The target is a cupin type-2 domain-containing protein from Chloroflexota.

Target sequence: METMVYPGWRELVTFSTEGPQPQGLLDAEGLKVVVAGLLPGQSIPPHPESLGIFHILEGKGWMTVAGERLAIEAGATVIVPGGVARGLEAQTQLAFMATRVAA

Starting nanobody, numbered sequentially along the chain: QVQLVESGGGLVQAGGSLRLSCAASGFTFSDFWSWWYRQAPGKEREWVAAINPDGSSSWYADSVKGRFTISRDNAKNTVYLQMNSLKPEDTAVYYCNVAKIKDDIPVEDYWGQGTQVTVSA

In silico complex, binder last:
Amino acid sequence: METMVYPGWRELVTFSTEGPQPQGLLDAEGLKVVVAGLLPGQSIPPHPESLGIFHILEGKGWMTVAGERLAIEAGATVIVPGGVARGLEAQTQLAFMATRVAA
Amino acid sequence: QVQLVESGGGLVQAGGSLRLSCAASGFTFSDFWSWWYRQAPGKEREWVAAINPDGSSSWYADSVKGRFTISRDNAKNTVYLQMNSLKPEDTAVYYCNVAKIKDDIPVEDYWGQGTQVTVSA
Repeated sequence: METMVYPGWRELVTFSTEGPQPQGLLDAEGLKVVVAGLLPGQSIPPHPESLGIFHILEGKGWMTVAGERLAIEAGATVIVPGGVARGLEAQTQLAFMATRVAA
Repeated sequence: QVQLVESGGGLVQAGGSLRLSCAASGFTFSDFWSWWYRQAPGKEREWVAAINPDGSSSWYADSVKGRFTISRDNAKNTVYLQMNSLKPEDTAVYYCNVAKIKDDIPVEDYWGQGTQVTVSA
């Protein structure tokens, strides 16, 4: 794997009325990194996946983690263990980076 | 033509039970995740339950754990919500949602029209 440099997240994130449009930064063996944006009221329904590390880059909203709705805002980091259902709801325009690590 | 049709809603006394159904057509249902959501008047829509495509695992909001059970029958293209020990707080329109999940993002996302559940004291 070679060094990769991406422009700032504002250049990479797309906000769409059709729903979140992820931009992949890395898709390697057991490791994925994406950035994505949500318009107000958009959501990602709760579902389990591999261990996830979420950095909230802009906005406010909630993450549902294991059935509990947790308030989040820009600057937050959320680490969700593998197999735990998680979802995301945007209160304001919301941007995030997600890193997923397969077992 | 893709369709999701919820049924089984109605009026029930507190402590009672209802079973909701969501019948799917027009797509390969067994490839899809399924969710139930609900929305009470004047409140935001909230997630209730999820089930994976083969039905092997399910997840619940804390407010319904132990009372509600999501299940699916892929041979009948149907997802169910068994609601027991109903409370007036469960009064809402219940919506069926299905999607494929790719990279944590729902794609091919479909919603039903909803079915009313009313729980009287």

All structures here are models, so every effect on binding is predicted rather than measured.

The first mutant combines Ser58→Thr and Ile105→Asn in the nanobody. Ser58, in CDR2, has no stable contact, while Ile105, in CDR3, rests on target Pro20 and Pro22. The pair is expected to help and becomes the reference. Thr58 makes no lasting contact, Asn105 keeps Pro22, and the binder's Pro106 picks up Pro20. The loop may settle better this way, though neither mutation is tested alone.

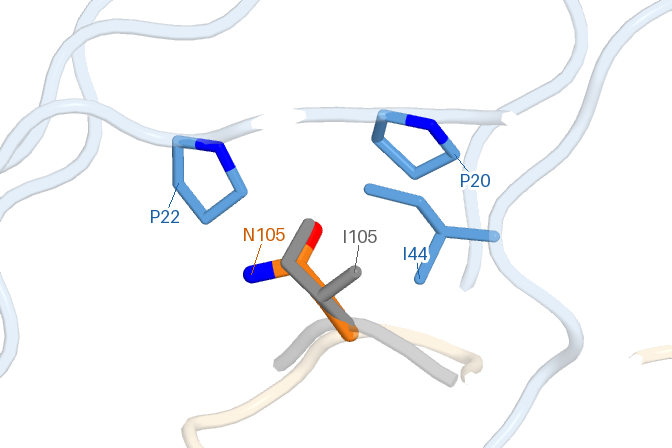
Ile105→Asn near Pro20, Pro22 and Ile44, with the old side chain gray, the new one orange and target residues blue. In every panel, a dashed line is a polar contact in that particular model; the text counts only contacts that most of the models share.

Next come Ile101→Tyr, Asn105→Thr and Asp109→Gln, all in CDR3. Ile101 packs against target His47, Asn105 against Pro22, and Asp109 has no regular partner. Together they are expected to hurt badly. No reliable complex emerges, so the cause cannot be traced.

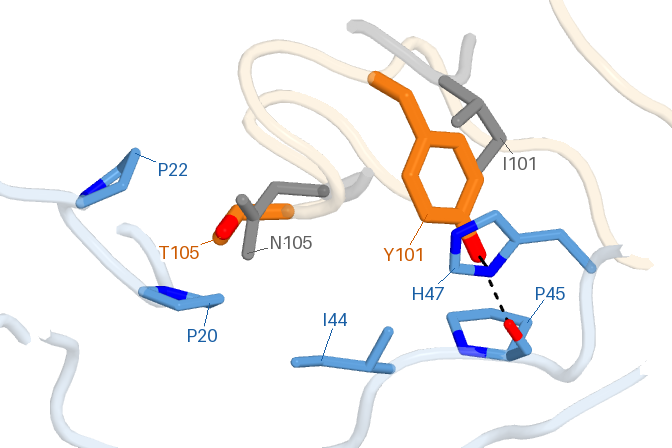
Ile101→Tyr and Asn105→Thr with target Pro20, Pro22, Pro45 and His47.

Trp33→Tyr, Asp104→Ala and Pro106→Tyr alter three contact residues. Trp33, in CDR1, lies against target His47 and Pro48. Asp104 hydrogen-bonds to His47 and forms salt bridges with Arg86 and Arg100, while Pro106 nestles against Pro20, Ile44 and Pro45. This mutant is expected to hurt severely, and its placement is uncertain. Alanine cannot pair with the arginines, and tyrosine may be too bulky for the proline's niche.

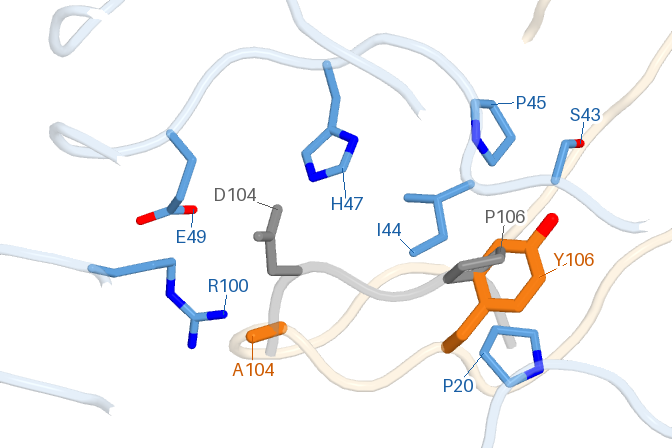
Asp104→Ala and Pro106→Tyr, overlaid on the reference pose, with target Pro20, Ile44, Pro45, His47 and Arg100.

Trp33→Tyr returns with Asn105→Ile and Asp109→Glu. Of the old residues, Trp33 touches target His47 and Pro48, Asn105 touches Pro22, and Asp109 is free. The set is expected to hurt greatly. These fairly mild substitutions leave no dependable model to explain why.

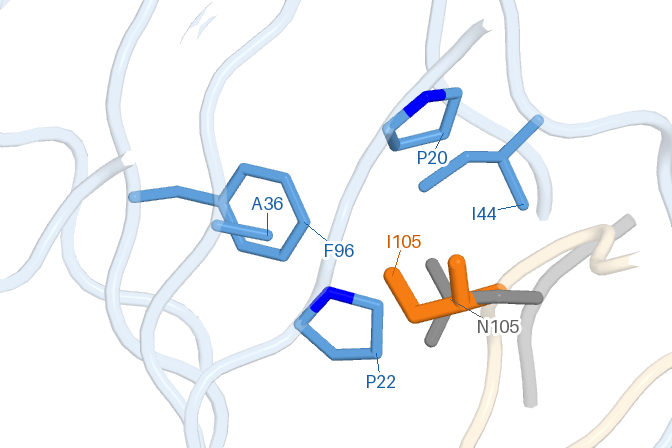
Asn105→Ile among target Pro20, Pro22, Ile44 and Phe96.

The next mutant carries Trp59→Val, Asn97→Tyr and Asp103→Tyr. Trp59, in CDR2, covers target Pro48 and Ala85. In CDR3, Asn97 grazes Pro45 and Asp103 forms a salt bridge with Lys32. The combination is expected to hurt considerably. Val59 keeps both partners, Tyr97 meets Pro45, and Tyr103 lies against Pro22, Gly24 and Val34. However, the salt bridge goes, as do several framework contacts with target Trp62, Thr64 and Gly67. The added bulk may tilt the nanobody off that patch.

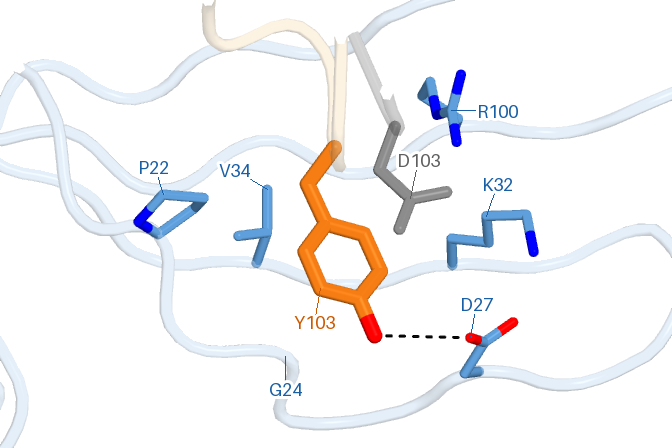
Asp103→Tyr with target Pro22, Gly24, Lys32 and Val34.

Asp109→Gln now appears alone, removing a charge that has no steady target partner. It is expected to hurt a great deal. Gln109 just brushes target Ser43 and Pro45, and framework Asp62 stops packing against Gly67 while a few contacts form elsewhere. These small shifts do not explain the loss.

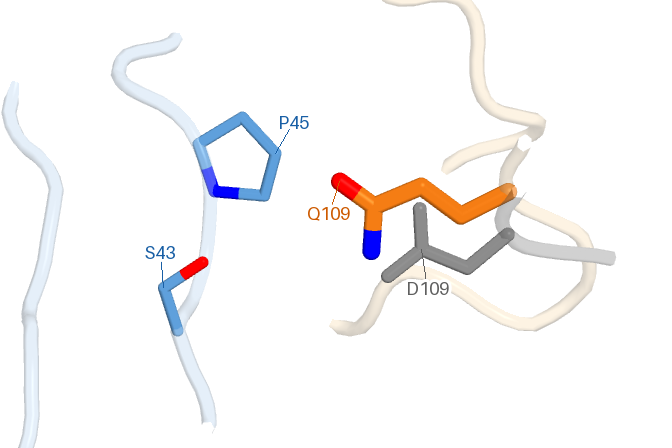
Asp109→Gln beside target Ser43 and Pro45.

Asn105→Thr is paired with Glu108→Arg. Asn105 sits on target Pro22, whereas Glu108 makes no consistent contact. The two are expected to hurt sharply, and no convincing bound arrangement is found. Either the branched threonine or the charge reversal could disturb CDR3.

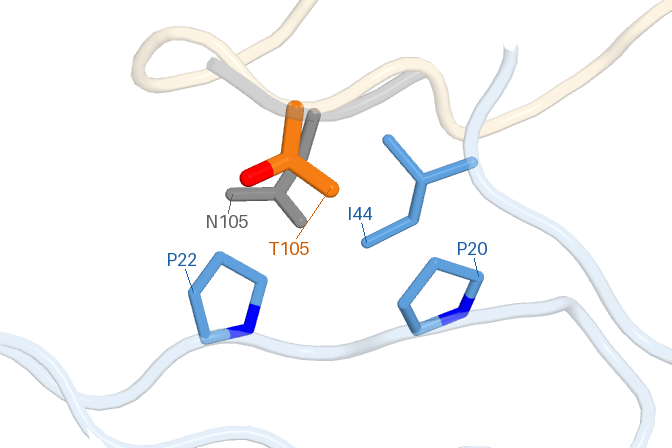
Asn105→Thr near target Pro20, Pro22 and Ile44.

Phe32→Tyr, Trp33→Asp and Asn105→Ile follow. Phe32, in CDR1, has no stable partner, Trp33 leans on target His47 and Pro48, and Asn105 on Pro22. This trio is expected to hurt heavily. Tyr32 remains unengaged, Asp33 only skims Pro48, and Ile105 takes Pro20 back from the binder's Pro106. Possible causes are a charge beside a nonpolar ring and the reversal of the earlier loop adjustment.

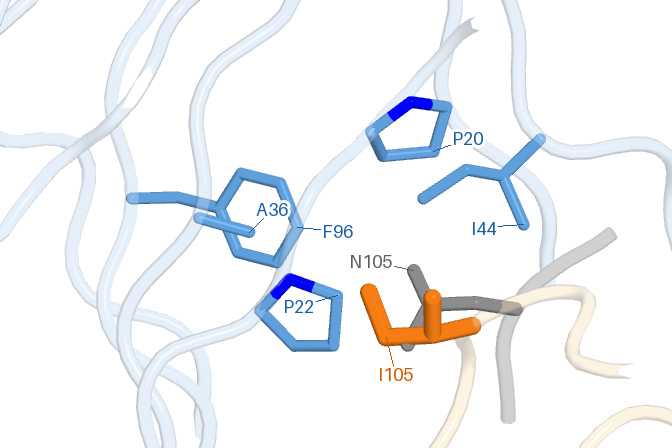
Asn105→Ile with target Pro20, Pro22, Ala36 and Ile44.

Trp59→Phe shrinks the aromatic side chain lying over target Pro48 and Ala85. The mutation is expected to help, and it joins the reference. Phe59 keeps both contacts, and the binder's Asp104 no longer presses against target Glu49, a like charge. The smaller ring may fit this compact nonpolar patch more comfortably, although the contacts change little.

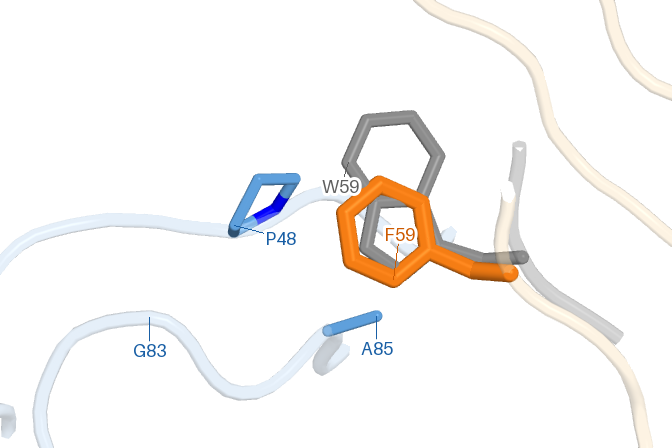
Trp59→Phe over target Pro48, Gly83 and Ala85.

Ile101→Met replaces a branched side chain on target His47 with a longer, flexible one. Binding is expected to stay about the same, so the reference retains isoleucine. Met101 reaches Pro45 as well as His47, which suggests that either hydrophobic residue serves here.

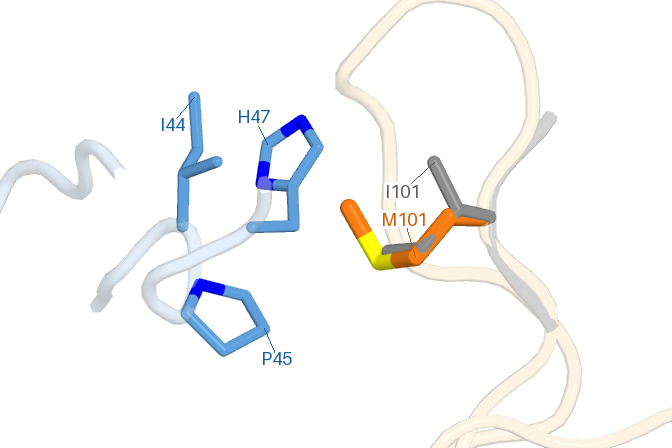
Ile101→Met beside target Ile44, Pro45 and His47.

Phe59→Met, Asp103→Gly and Asn105→Arg come together. Phe59 covers target Pro48 and Ala85, Asp103 pairs with Lys32 and Arg100, and Asn105 touches Pro22. They are expected to hurt. Met59 retains its partners, Gly103 makes a backbone hydrogen bond to His47, and Arg105 adds hydrogen bonds to Gln21 and the Pro20 backbone. These gains may not offset the combined loss of an aromatic ring and the salt bridges.

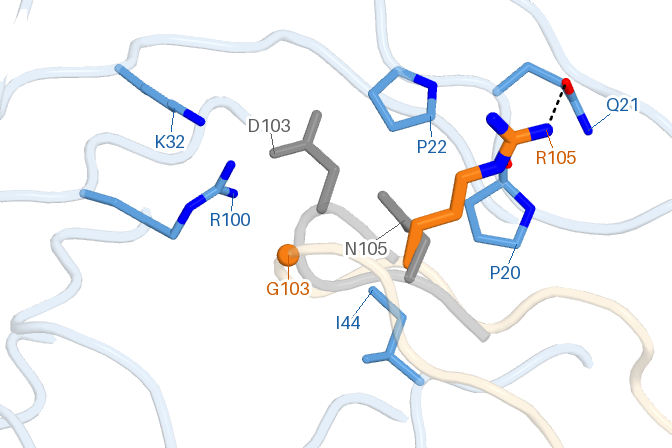
Asn105→Arg and Asp103→Gly with target Pro20, Gln21, Pro22, Lys32 and Arg100.

Another mutant joins Trp35→Arg, Asp103→Glu and Asp104→Glu. Trp35, in CDR1, stacks on target Pro45 and hydrogen-bonds to the Pro46 backbone. Between them, the aspartates engage Lys32, His47, Arg86 and Arg100. The changes are expected to hurt severely, with no trustworthy complex to inspect. Arginine is probably a poor substitute for an indole against proline, and the longer acids may overshoot their partners.

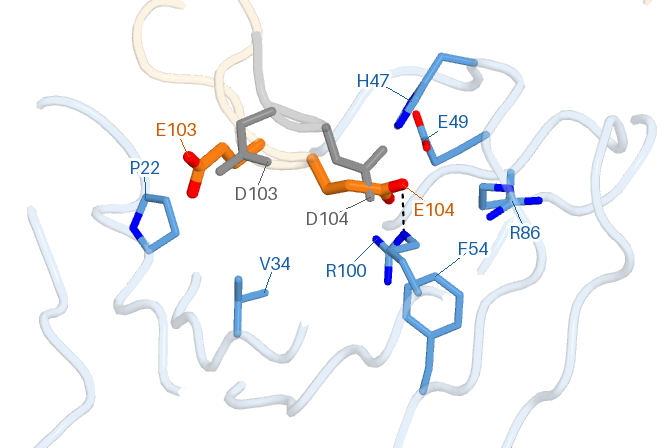
Asp103→Glu and Asp104→Glu with target His47, Glu49, Arg86 and Arg100.

Ile101→Glu puts an acid where isoleucine packs against target His47. On its own, it is expected to hurt greatly. The model cannot place the binder with confidence. Since methionine is tolerated, the likely problem is burying a charge at a site suited to nonpolar packing.

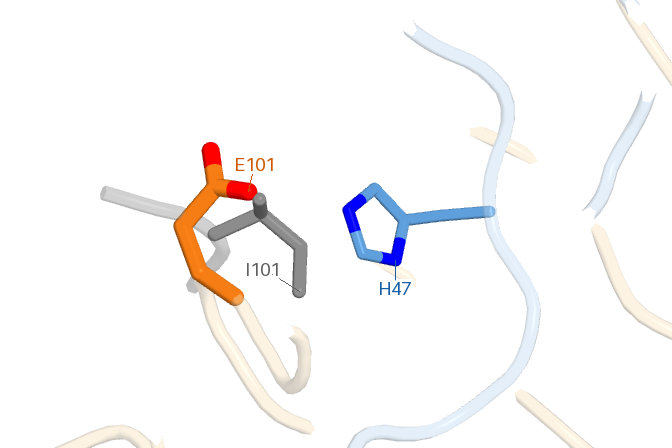
Ile101→Glu, superimposed on the reference pose, next to target His47.

Trp33→Gly accompanies Ile101→Met and Asp109→Gln. Trp33 contacts target His47 and Pro48, Ile101 shares His47, and Asp109 has no firm contact. This combination is expected to help, and all three mutations enter the reference. Gly33 leaves the interface, Met101 spans Pro45 and His47, Gln109 grazes Ser43 and Pro45, and framework Arg45 gains a hydrogen bond to the target's Gly41 backbone. Alone, in earlier references, Met101 is neutral and Gln109 strongly unfavorable, so context seems to matter. Removing the tryptophan may give CDR3 room to settle, but that mutation is never isolated.

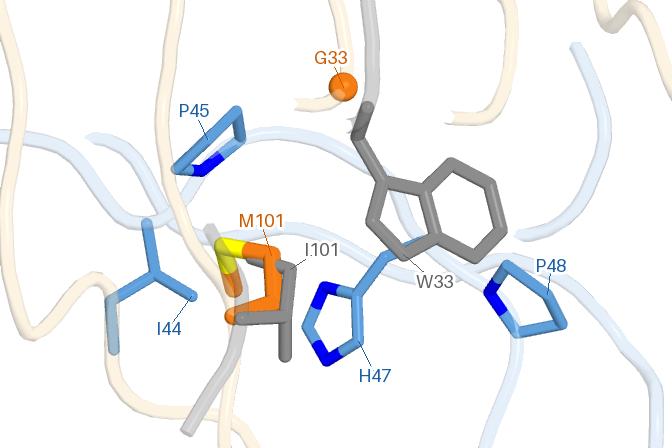
Ile101→Met and Trp33→Gly with target Ile44, Pro45, His47 and Pro48.

Phe59→Lys, Asn105→Phe and Pro106→Arg act on residues that all touch target prolines: Phe59 meets Pro48, Asn105 meets Pro22, and Pro106 meets Pro20 and Pro45. The mutant is expected to hurt badly and has no well-defined binding mode. Two positive charges on largely nonpolar surfaces are a plausible cause, as is losing proline's constraint on the loop.

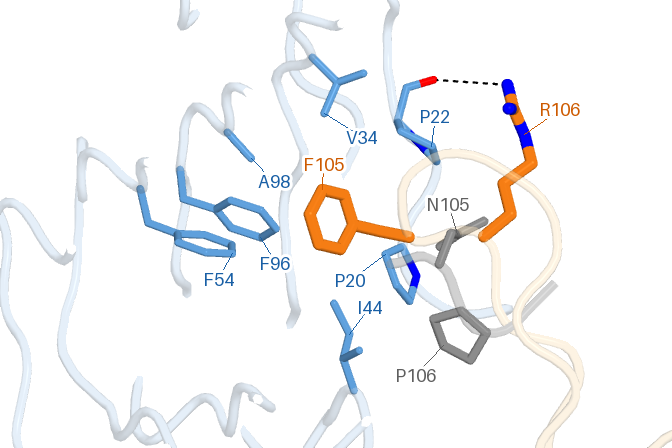
Asn105→Phe and Pro106→Arg among target Pro20, Pro22, Ile44, Phe54 and Phe96.

Next are Trp35→Phe, Phe59→Met and Met101→Ser. Trp35 packs against target Pro45 and Pro46 and bonds to the latter's backbone, Phe59 covers Pro48 and Ala85, and Met101 spans Pro45 and His47. These substitutions are expected to hurt greatly, leaving the complex unresolved. Phenylalanine lacks tryptophan's hydrogen-bond donor and serine offers little packing surface, so the hold on this target loop probably weakens.

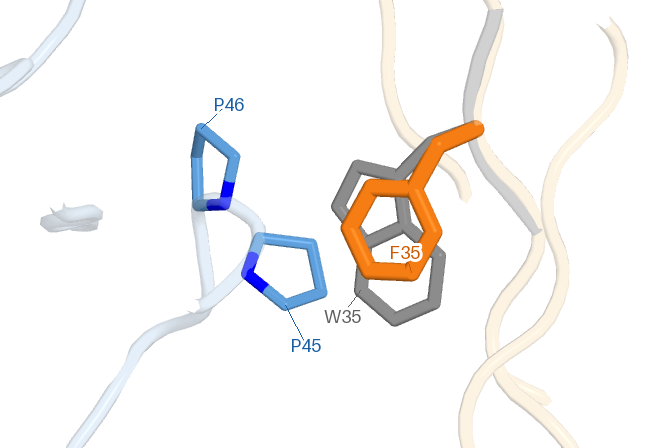
Trp35→Phe, placed on the reference pose, with target Pro45 and Pro46.

Lys102→Ser, Asp103→Gly and Val107→Thr all fall in CDR3. Only Asp103 has steady contacts, a salt bridge with target Lys32 and a backbone hydrogen bond to Arg100. The three are expected to help and are carried forward. Ser102 and Thr107 remain without partners, and Gly103 barely reaches the target. Meanwhile, Asp104 trades packing on Glu49 for Phe54, and Gln109 hydrogen-bonds to the Ser43 backbone. A more flexible loop may seat Asp104 better, although Gly103 also appears in an unfavorable mutant and cannot take sole credit.

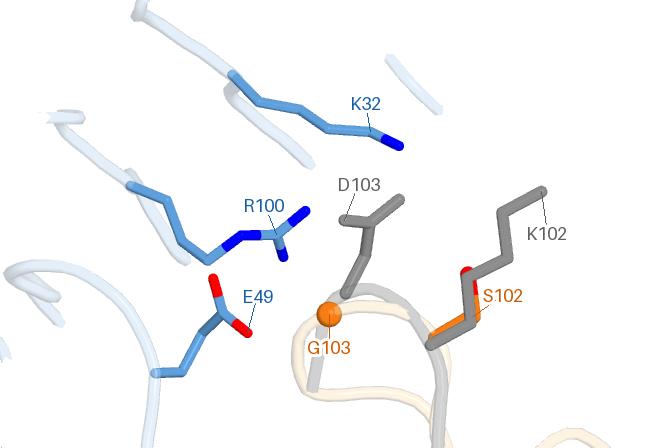
Asp103→Gly and Lys102→Ser with target Lys32, Glu49 and Arg100.

This mutant is the best overall, with a confidently modeled interface and predicted binding far better than at the start.

Final sequence: QVQLVESGGGLVQAGGSLRLSCAASGFTFSDFGSWWYRQAPGKEREWVAAINPDGSSTFYADSVKGRFTISRDNAKNTVYLQMNSLKPEDTAVYYCNVAKMSGDNPTEQYWGQGTQVTVSA

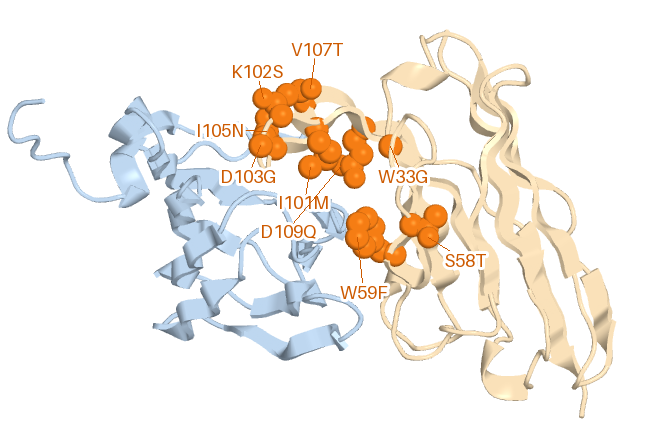
The final complex, with the target pale blue, the binder pale orange and side chains that differ from the start as orange spheres.

The predictions favor nonpolar packing along the target's proline-rich stretch from Ile44 to Pro48. The binder supplies tryptophan at 35, which also bonds to the backbone, framework tryptophan at 47, phenylalanine at 59, methionine or isoleucine at 101, and proline at 106. They also favor keeping Asp104 against target His47, Arg86 and Arg100, with Asn105 resting on Pro22. Framework positions 44 to 46 and 62 extend the interface toward target Gly41, Trp62, Gly67 and Arg69.

In the right company, glycine suits binder positions 33 and 103, so neither the tryptophan nor the Lys32 salt bridge seems essential. The models argue against an acid at 101 and, less directly, against charges at 35, 59 and 106 or extra bulk in CDR3. Additional contacts do not ensure better predicted binding, and a residue such as Gln109 has to be judged together with the mutations around it.